# Fitting a helical minibinder to a Thiomicrospira thiol:disulfide interchange protein

A surface that mixes aromatic rings with charged side chains poses a double problem: a binder must cover the rings with nonpolar groups while leaving nearby charges either paired or in water. The largely helical site considered here, on a thiol:disulfide interchange protein from Thiomicrospira, was such a surface.

Target sequence: MQTKLTRRQAVRLTGAGLLSGLAFSQPALAKLNPGIDYREVREIQSIAPHSKQVTEVFFYGCPHCYNLQNSLYEWLATKPTSVHFERMPAVLNNQSWIFMARVYYAAEDLGIIEQSNRSFFDALHRDRLPLSNLGNIAEFHSEFGVTTDQFVQSFNSFKVDQAVRRAQRRTQAYGIEGVPSLIVNGRYLTDLTLSGGHQPLWQNVNNLLNLEA

Starting minibinder, 66 residues: QETEEEVEQKMWKEFDKDYKEFKKEKGLPENYTPDEEFYKIKDEYAKKWLEENYGKDSEFYKAFLE

All structures and outcomes below were predicted computationally, and none was checked by experiment.

In the starting complex, binder residues Met11, Trp12 and Phe15 in helix 1 and Ala46 in helix 2 gathered around the target's Phe158. Nearby, the binder's Lys42, Asp43 and Glu66 formed salt bridges with the target's Asp161, Arg165 and Arg169, respectively. Each step made one mutation in the incumbent, the best design so far, and compared the variant with it.

## 1. K42G

K42G, in helix 2, was far inferior to the incumbent by the score and was dropped. Lys42 had lain against the target's Asp161, formed a salt bridge with it and hydrogen-bonded to the backbone of target Asn156, despite the like charge of target Arg102 close by. The variant could not be placed reliably on the target. Glycine removed the whole side chain and may also have loosened the helix.

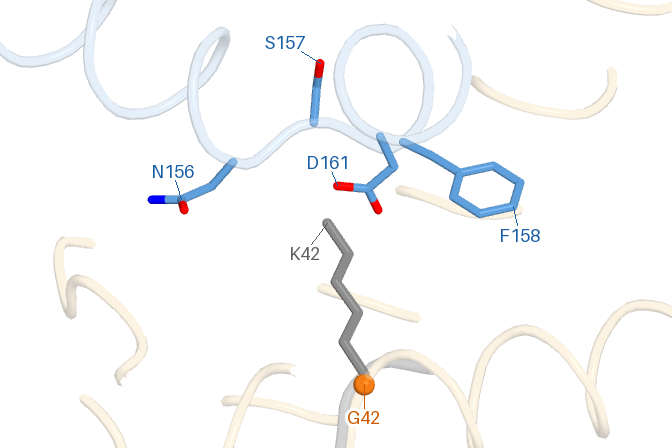
K42G laid onto the earlier pose, with the old side chain in gray, the new residue in orange and target Asn156, Ser157, Phe158 and Asp161 in blue. Dashes in these pictures mark polar contacts in a single prediction; the text counts only contacts that most of the models share.

## 2. K42N

Asparagine at the same position, K42N, also proved far inferior by the score, with no dependable pose. An amide can donate hydrogen bonds, but asparagine is neutral and much shorter than lysine. Polarity alone apparently could not replace a charged group that reached both Asp161 and Asn156 on the target.

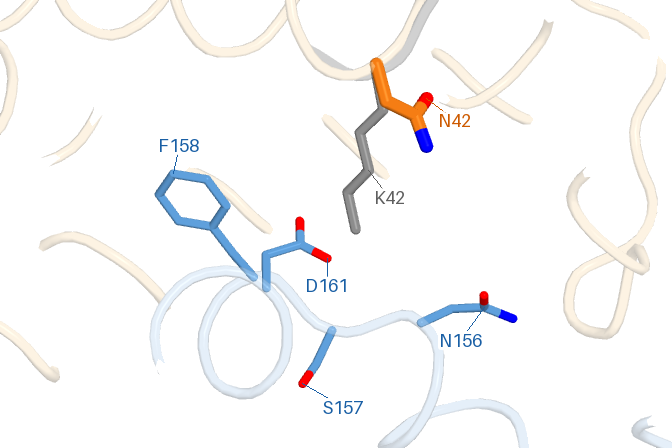
K42N superimposed on the earlier pose, beside target Asn156, Ser157, Phe158 and Asp161.

## 3. F15L

By the score, the helix 1 mutation F15L was far inferior, so Phe15 stayed. Its ring had rested against the target's Phe158, whereas the leucine variant had no trustworthy placement. Since leucine is also hydrophobic, the result suggested that the size or flat shape of the ring mattered.

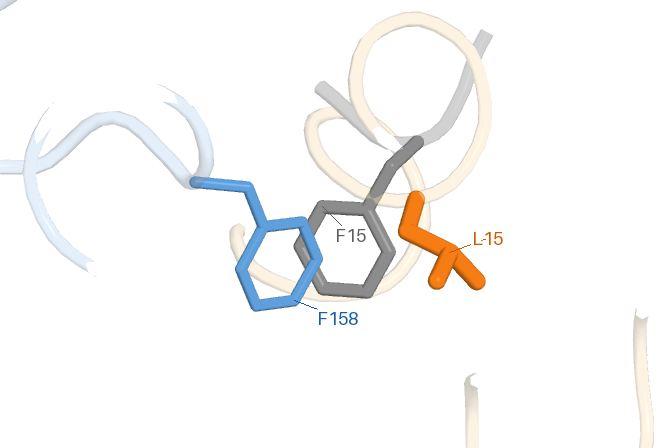
F15L shown with target Phe158.

## 4. M11F

M11F put an additional ring on helix 1 and was inferior by the score. Like the methionine before it, Phe11 contacted the target's Phe158, but the binder shifted. Its Glu8 now met target Ser157 and Phe158 and hydrogen-bonded to the latter's backbone. Meanwhile, binder Trp12 lost target Phe158 and Lys159, and binder Phe15 also left Phe158. The rigid ring seemed to displace neighbors that flexible methionine had accommodated, and Met11 was retained.

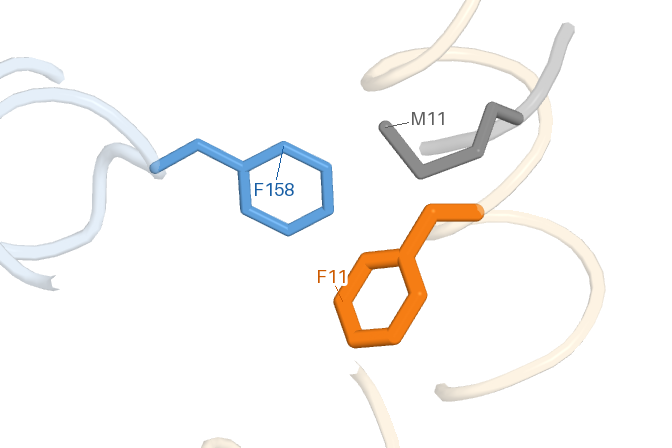
M11F beside target Phe158, with the old binder laid onto the new pose.

## 5. F64E

In helix 3, F64E gave a variant far inferior by the score, and it was set aside. Phe64 had leaned on the target's Arg165 and hydrogen-bonded to it through its own backbone. Glutamate could in principle pair with arginine, but no convincing complex emerged. A possible charge pair was probably poor compensation for the lost aromatic surface.

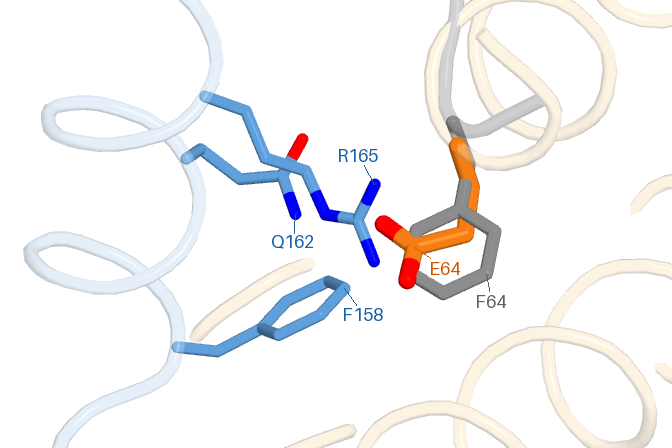
F64E overlaid on the earlier pose, with target Phe158, Gln162 and Arg165.

## 6. W12E

The score placed W12E, in helix 1, as far inferior to the incumbent. Trp12 had covered parts of the target's Phe158 and Lys159, and with glutamate there the binder's position became uncertain. Although complementary to lysine in charge, a carboxylate likely made a poor neighbor for the phenyl ring and the lysine's hydrocarbon stem.

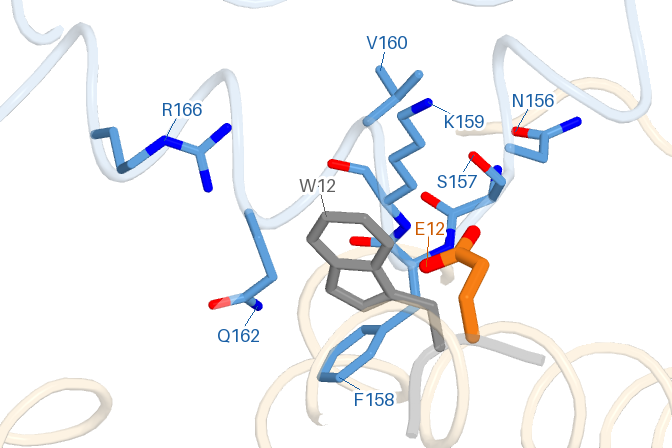
W12E laid onto the earlier pose, among target Asn156, Ser157, Phe158, Lys159, Val160, Gln162 and Arg166.

## 7. D16E

D16E lengthened a helix 1 side chain by one methylene and was far inferior by the score. Asp16 had sat against the target's Ser157 and accepted a hydrogen bond from the backbone of target Phe158. The variant kept the charge yet lacked a reliable pose. A backbone partner has little freedom to move, so side-chain length was probably critical.

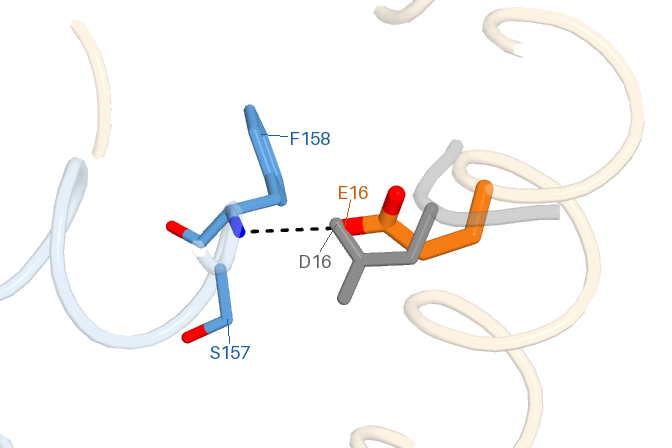
D16E shown with target Ser157 and Phe158.

## 8. D16N

Keeping the length while removing the charge, D16N was likewise far inferior by the score. No well-defined complex was predicted. A neutral amide generally accepts hydrogen bonds less strongly than a carboxylate, which may have undermined the link to the backbone of target Phe158. Asp16 remained.

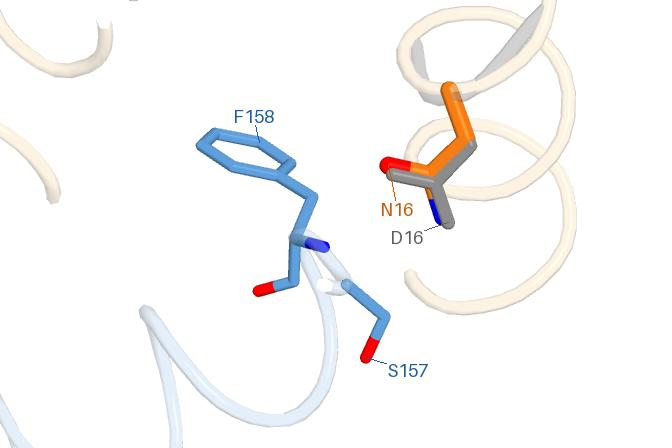
D16N superimposed on the earlier pose, next to target Ser157 and Phe158.

## 9. E8T

Earlier in helix 1, E8T came out far inferior by the score and was discarded. Glu8 had only grazed the target's Arg166, yet the threonine variant could not be positioned with any certainty. The contacts did not explain so large an effect.

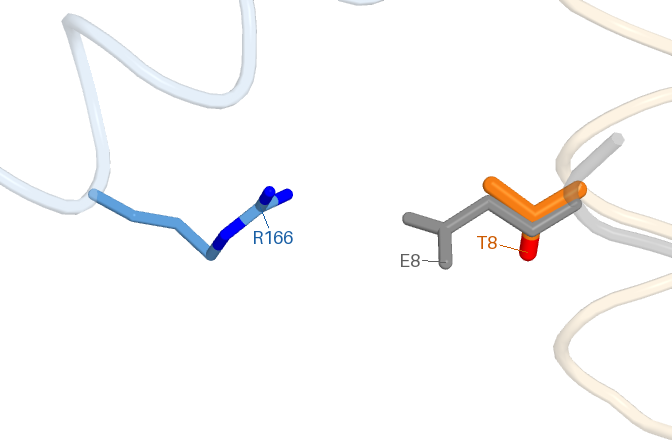
E8T shown with target Arg166.

## 10. P34A

P34A, in the loop between helices 1 and 2, was about level with the incumbent by the score and was not carried forward. Pro34 had rested on the target's Phe155, whereas Ala34 merely brushed target Gln95. Binder Tyr32 gained contact with target Arg102 and Phe155, and its backbone hydrogen-bonded to target Asn156, while binder Tyr39 lost its hold on Arg102. These gains and losses appeared to cancel.

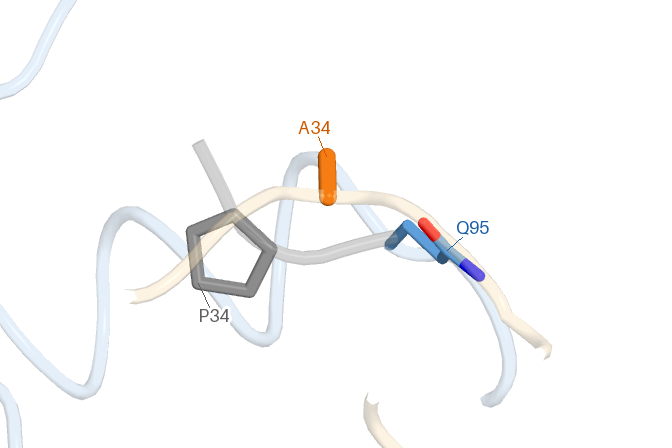
P34A near target Gln95, with the old binder laid onto the new pose.

## 11. K42H

With K42H, the design was far inferior by the score, and the incumbent stood. The variant found no credible pose. Histidine is shorter than lysine and mostly uncharged at neutral pH, so it probably could not reproduce the links to target Asp161 and Asn156. All three replacements of Lys42 gave up both reach and charge, leaving their separate roles unresolved.

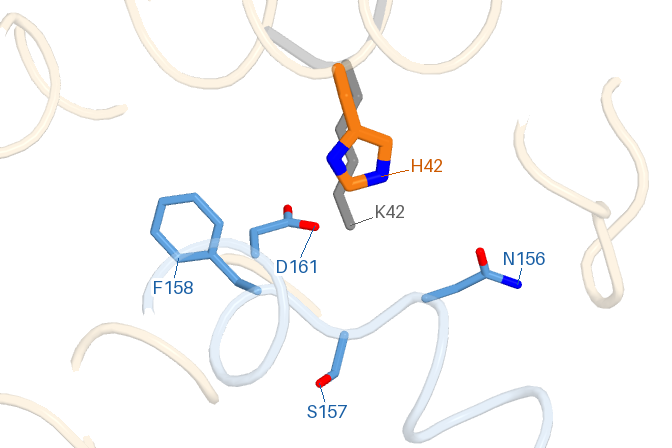
K42H overlaid on the earlier pose, with target Asn156, Ser157, Phe158 and Asp161.

## 12. D16I

The nonpolar mutation D16I was far inferior by the score and left the binder's placement unresolved. Isoleucine's side chain could not accept a hydrogen bond from the backbone of target Phe158. Together with the glutamate and asparagine variants, it suggested that this position needed both a short side chain and a negative charge.

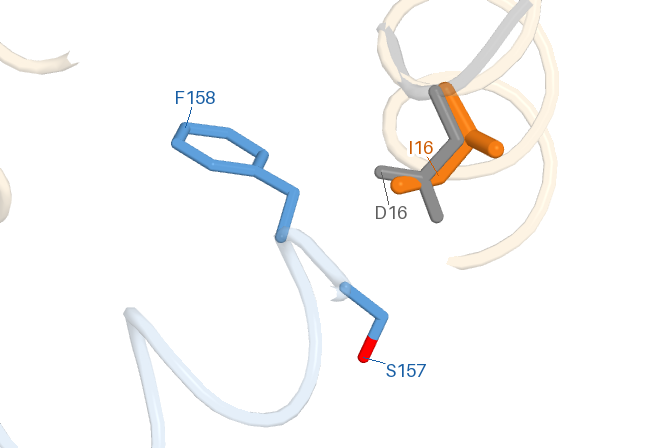
D16I laid onto the earlier pose, beside target Ser157 and Phe158.

## 13. F15H

F15H exchanged one aromatic ring for another and was far inferior by the score. Phe15's contact with target Phe158 gave way to a complex too uncertain to interpret. Histidine is smaller and more polar than phenylalanine, and leucine had offered hydrophobicity without a ring, so the position seemed to favor a large, nonpolar aromatic face.

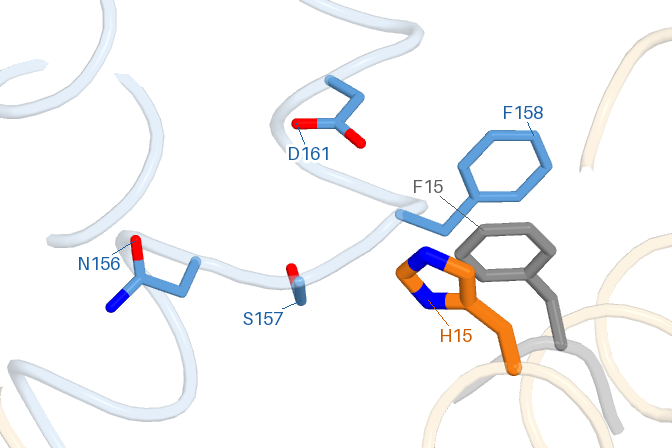
F15H superimposed on the earlier pose, with target Asn156, Ser157, Phe158 and Asp161.

## 14. Y39Q

In helix 2, Y39Q was superior by the score, and the variant became the incumbent. Tyr39 had pressed against the target's Arg102 and hydrogen-bonded to it, while Gln39 only skimmed target Arg102 and Asp161. Elsewhere, the binder's loop residue Thr33 gained contact with target Phe99. The smaller side chain may have let the loop settle against the target, outweighing the lost hydrogen bond.

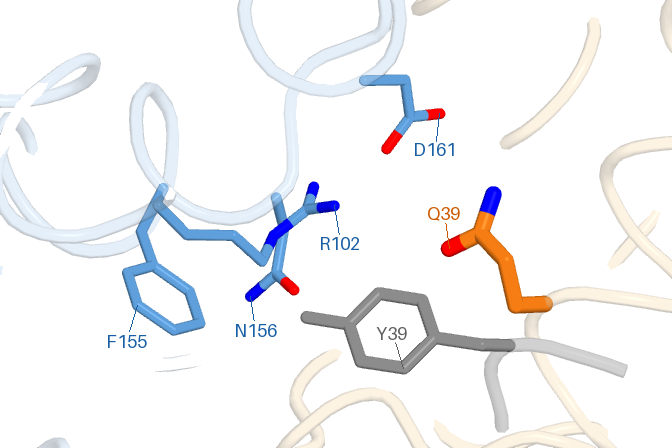
Y39Q shown with target Arg102, Phe155, Asn156 and Asp161.

## 15. W12Y

W12Y, added to the design carrying Gln39, was superior by the score and was kept. Tyr12 preserved tryptophan's contacts with the target's Phe158 and Lys159 and also reached target Gln162, while binder Pro34 gained contact with target Asn156. Unlike glutamate, tyrosine retained an aromatic face, and its narrower ring and polar tip may have suited the polar surroundings of Phe158.

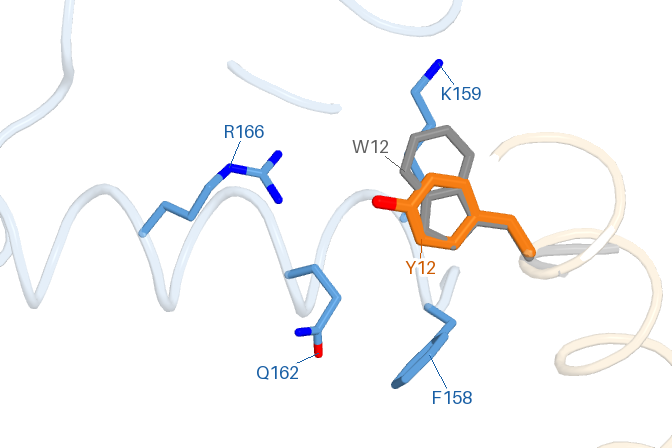
W12Y shown with target Phe158, Lys159, Gln162 and Arg166.

## The resulting design and what the target wanted

The best design combined Y39Q and W12Y. It was far superior to the start by the score, and its interface was predicted with confidence.

Final sequence: QETEEEVEQKMYKEFDKDYKEFKKEKGLPENYTPDEEFQKIKDEYAKKWLEENYGKDSEFYKAFLE

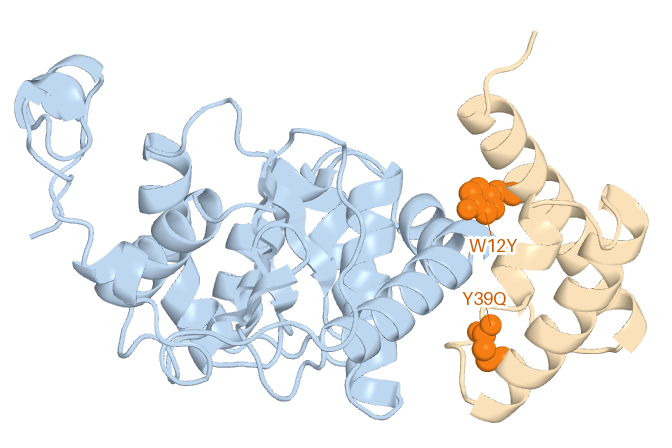
The whole final complex, with the target in pale blue, the binder in pale orange and the side chains that differ from the start as orange spheres.

The predictions favored a largely nonpolar enclosure for the target's Phe158, built from binder Met11, Tyr12, Phe15, Ala46, Leu50 and Phe64. Among the residues tried, they preferred flexible methionine at position 11, tyrosine at 12 and phenylalanine at 15 and 64, with Phe64 also lying against target Arg165.

Beside this enclosure, they favored closely matched polar groups: a short carboxylate at binder position 16 for the backbone of target Phe158, and a long, positive lysine at 42 for target Asp161 and Asn156. Binder Asp43 kept its salt bridge to target Arg165, though it was never varied. The binder's loop from Asn31 to Pro34 met target Phe99, Val152, Phe155 and Asn156. This region appeared more adaptable, since alanine was tolerated at 34 and glutamine was preferred to tyrosine at 39.

The predictions disfavored an extra ring at binder position 11, acids in place of the aromatics at 12 and 64, smaller side chains at 15, threonine at 8, and every tested departure from Asp16 or Lys42, however conservative it looked.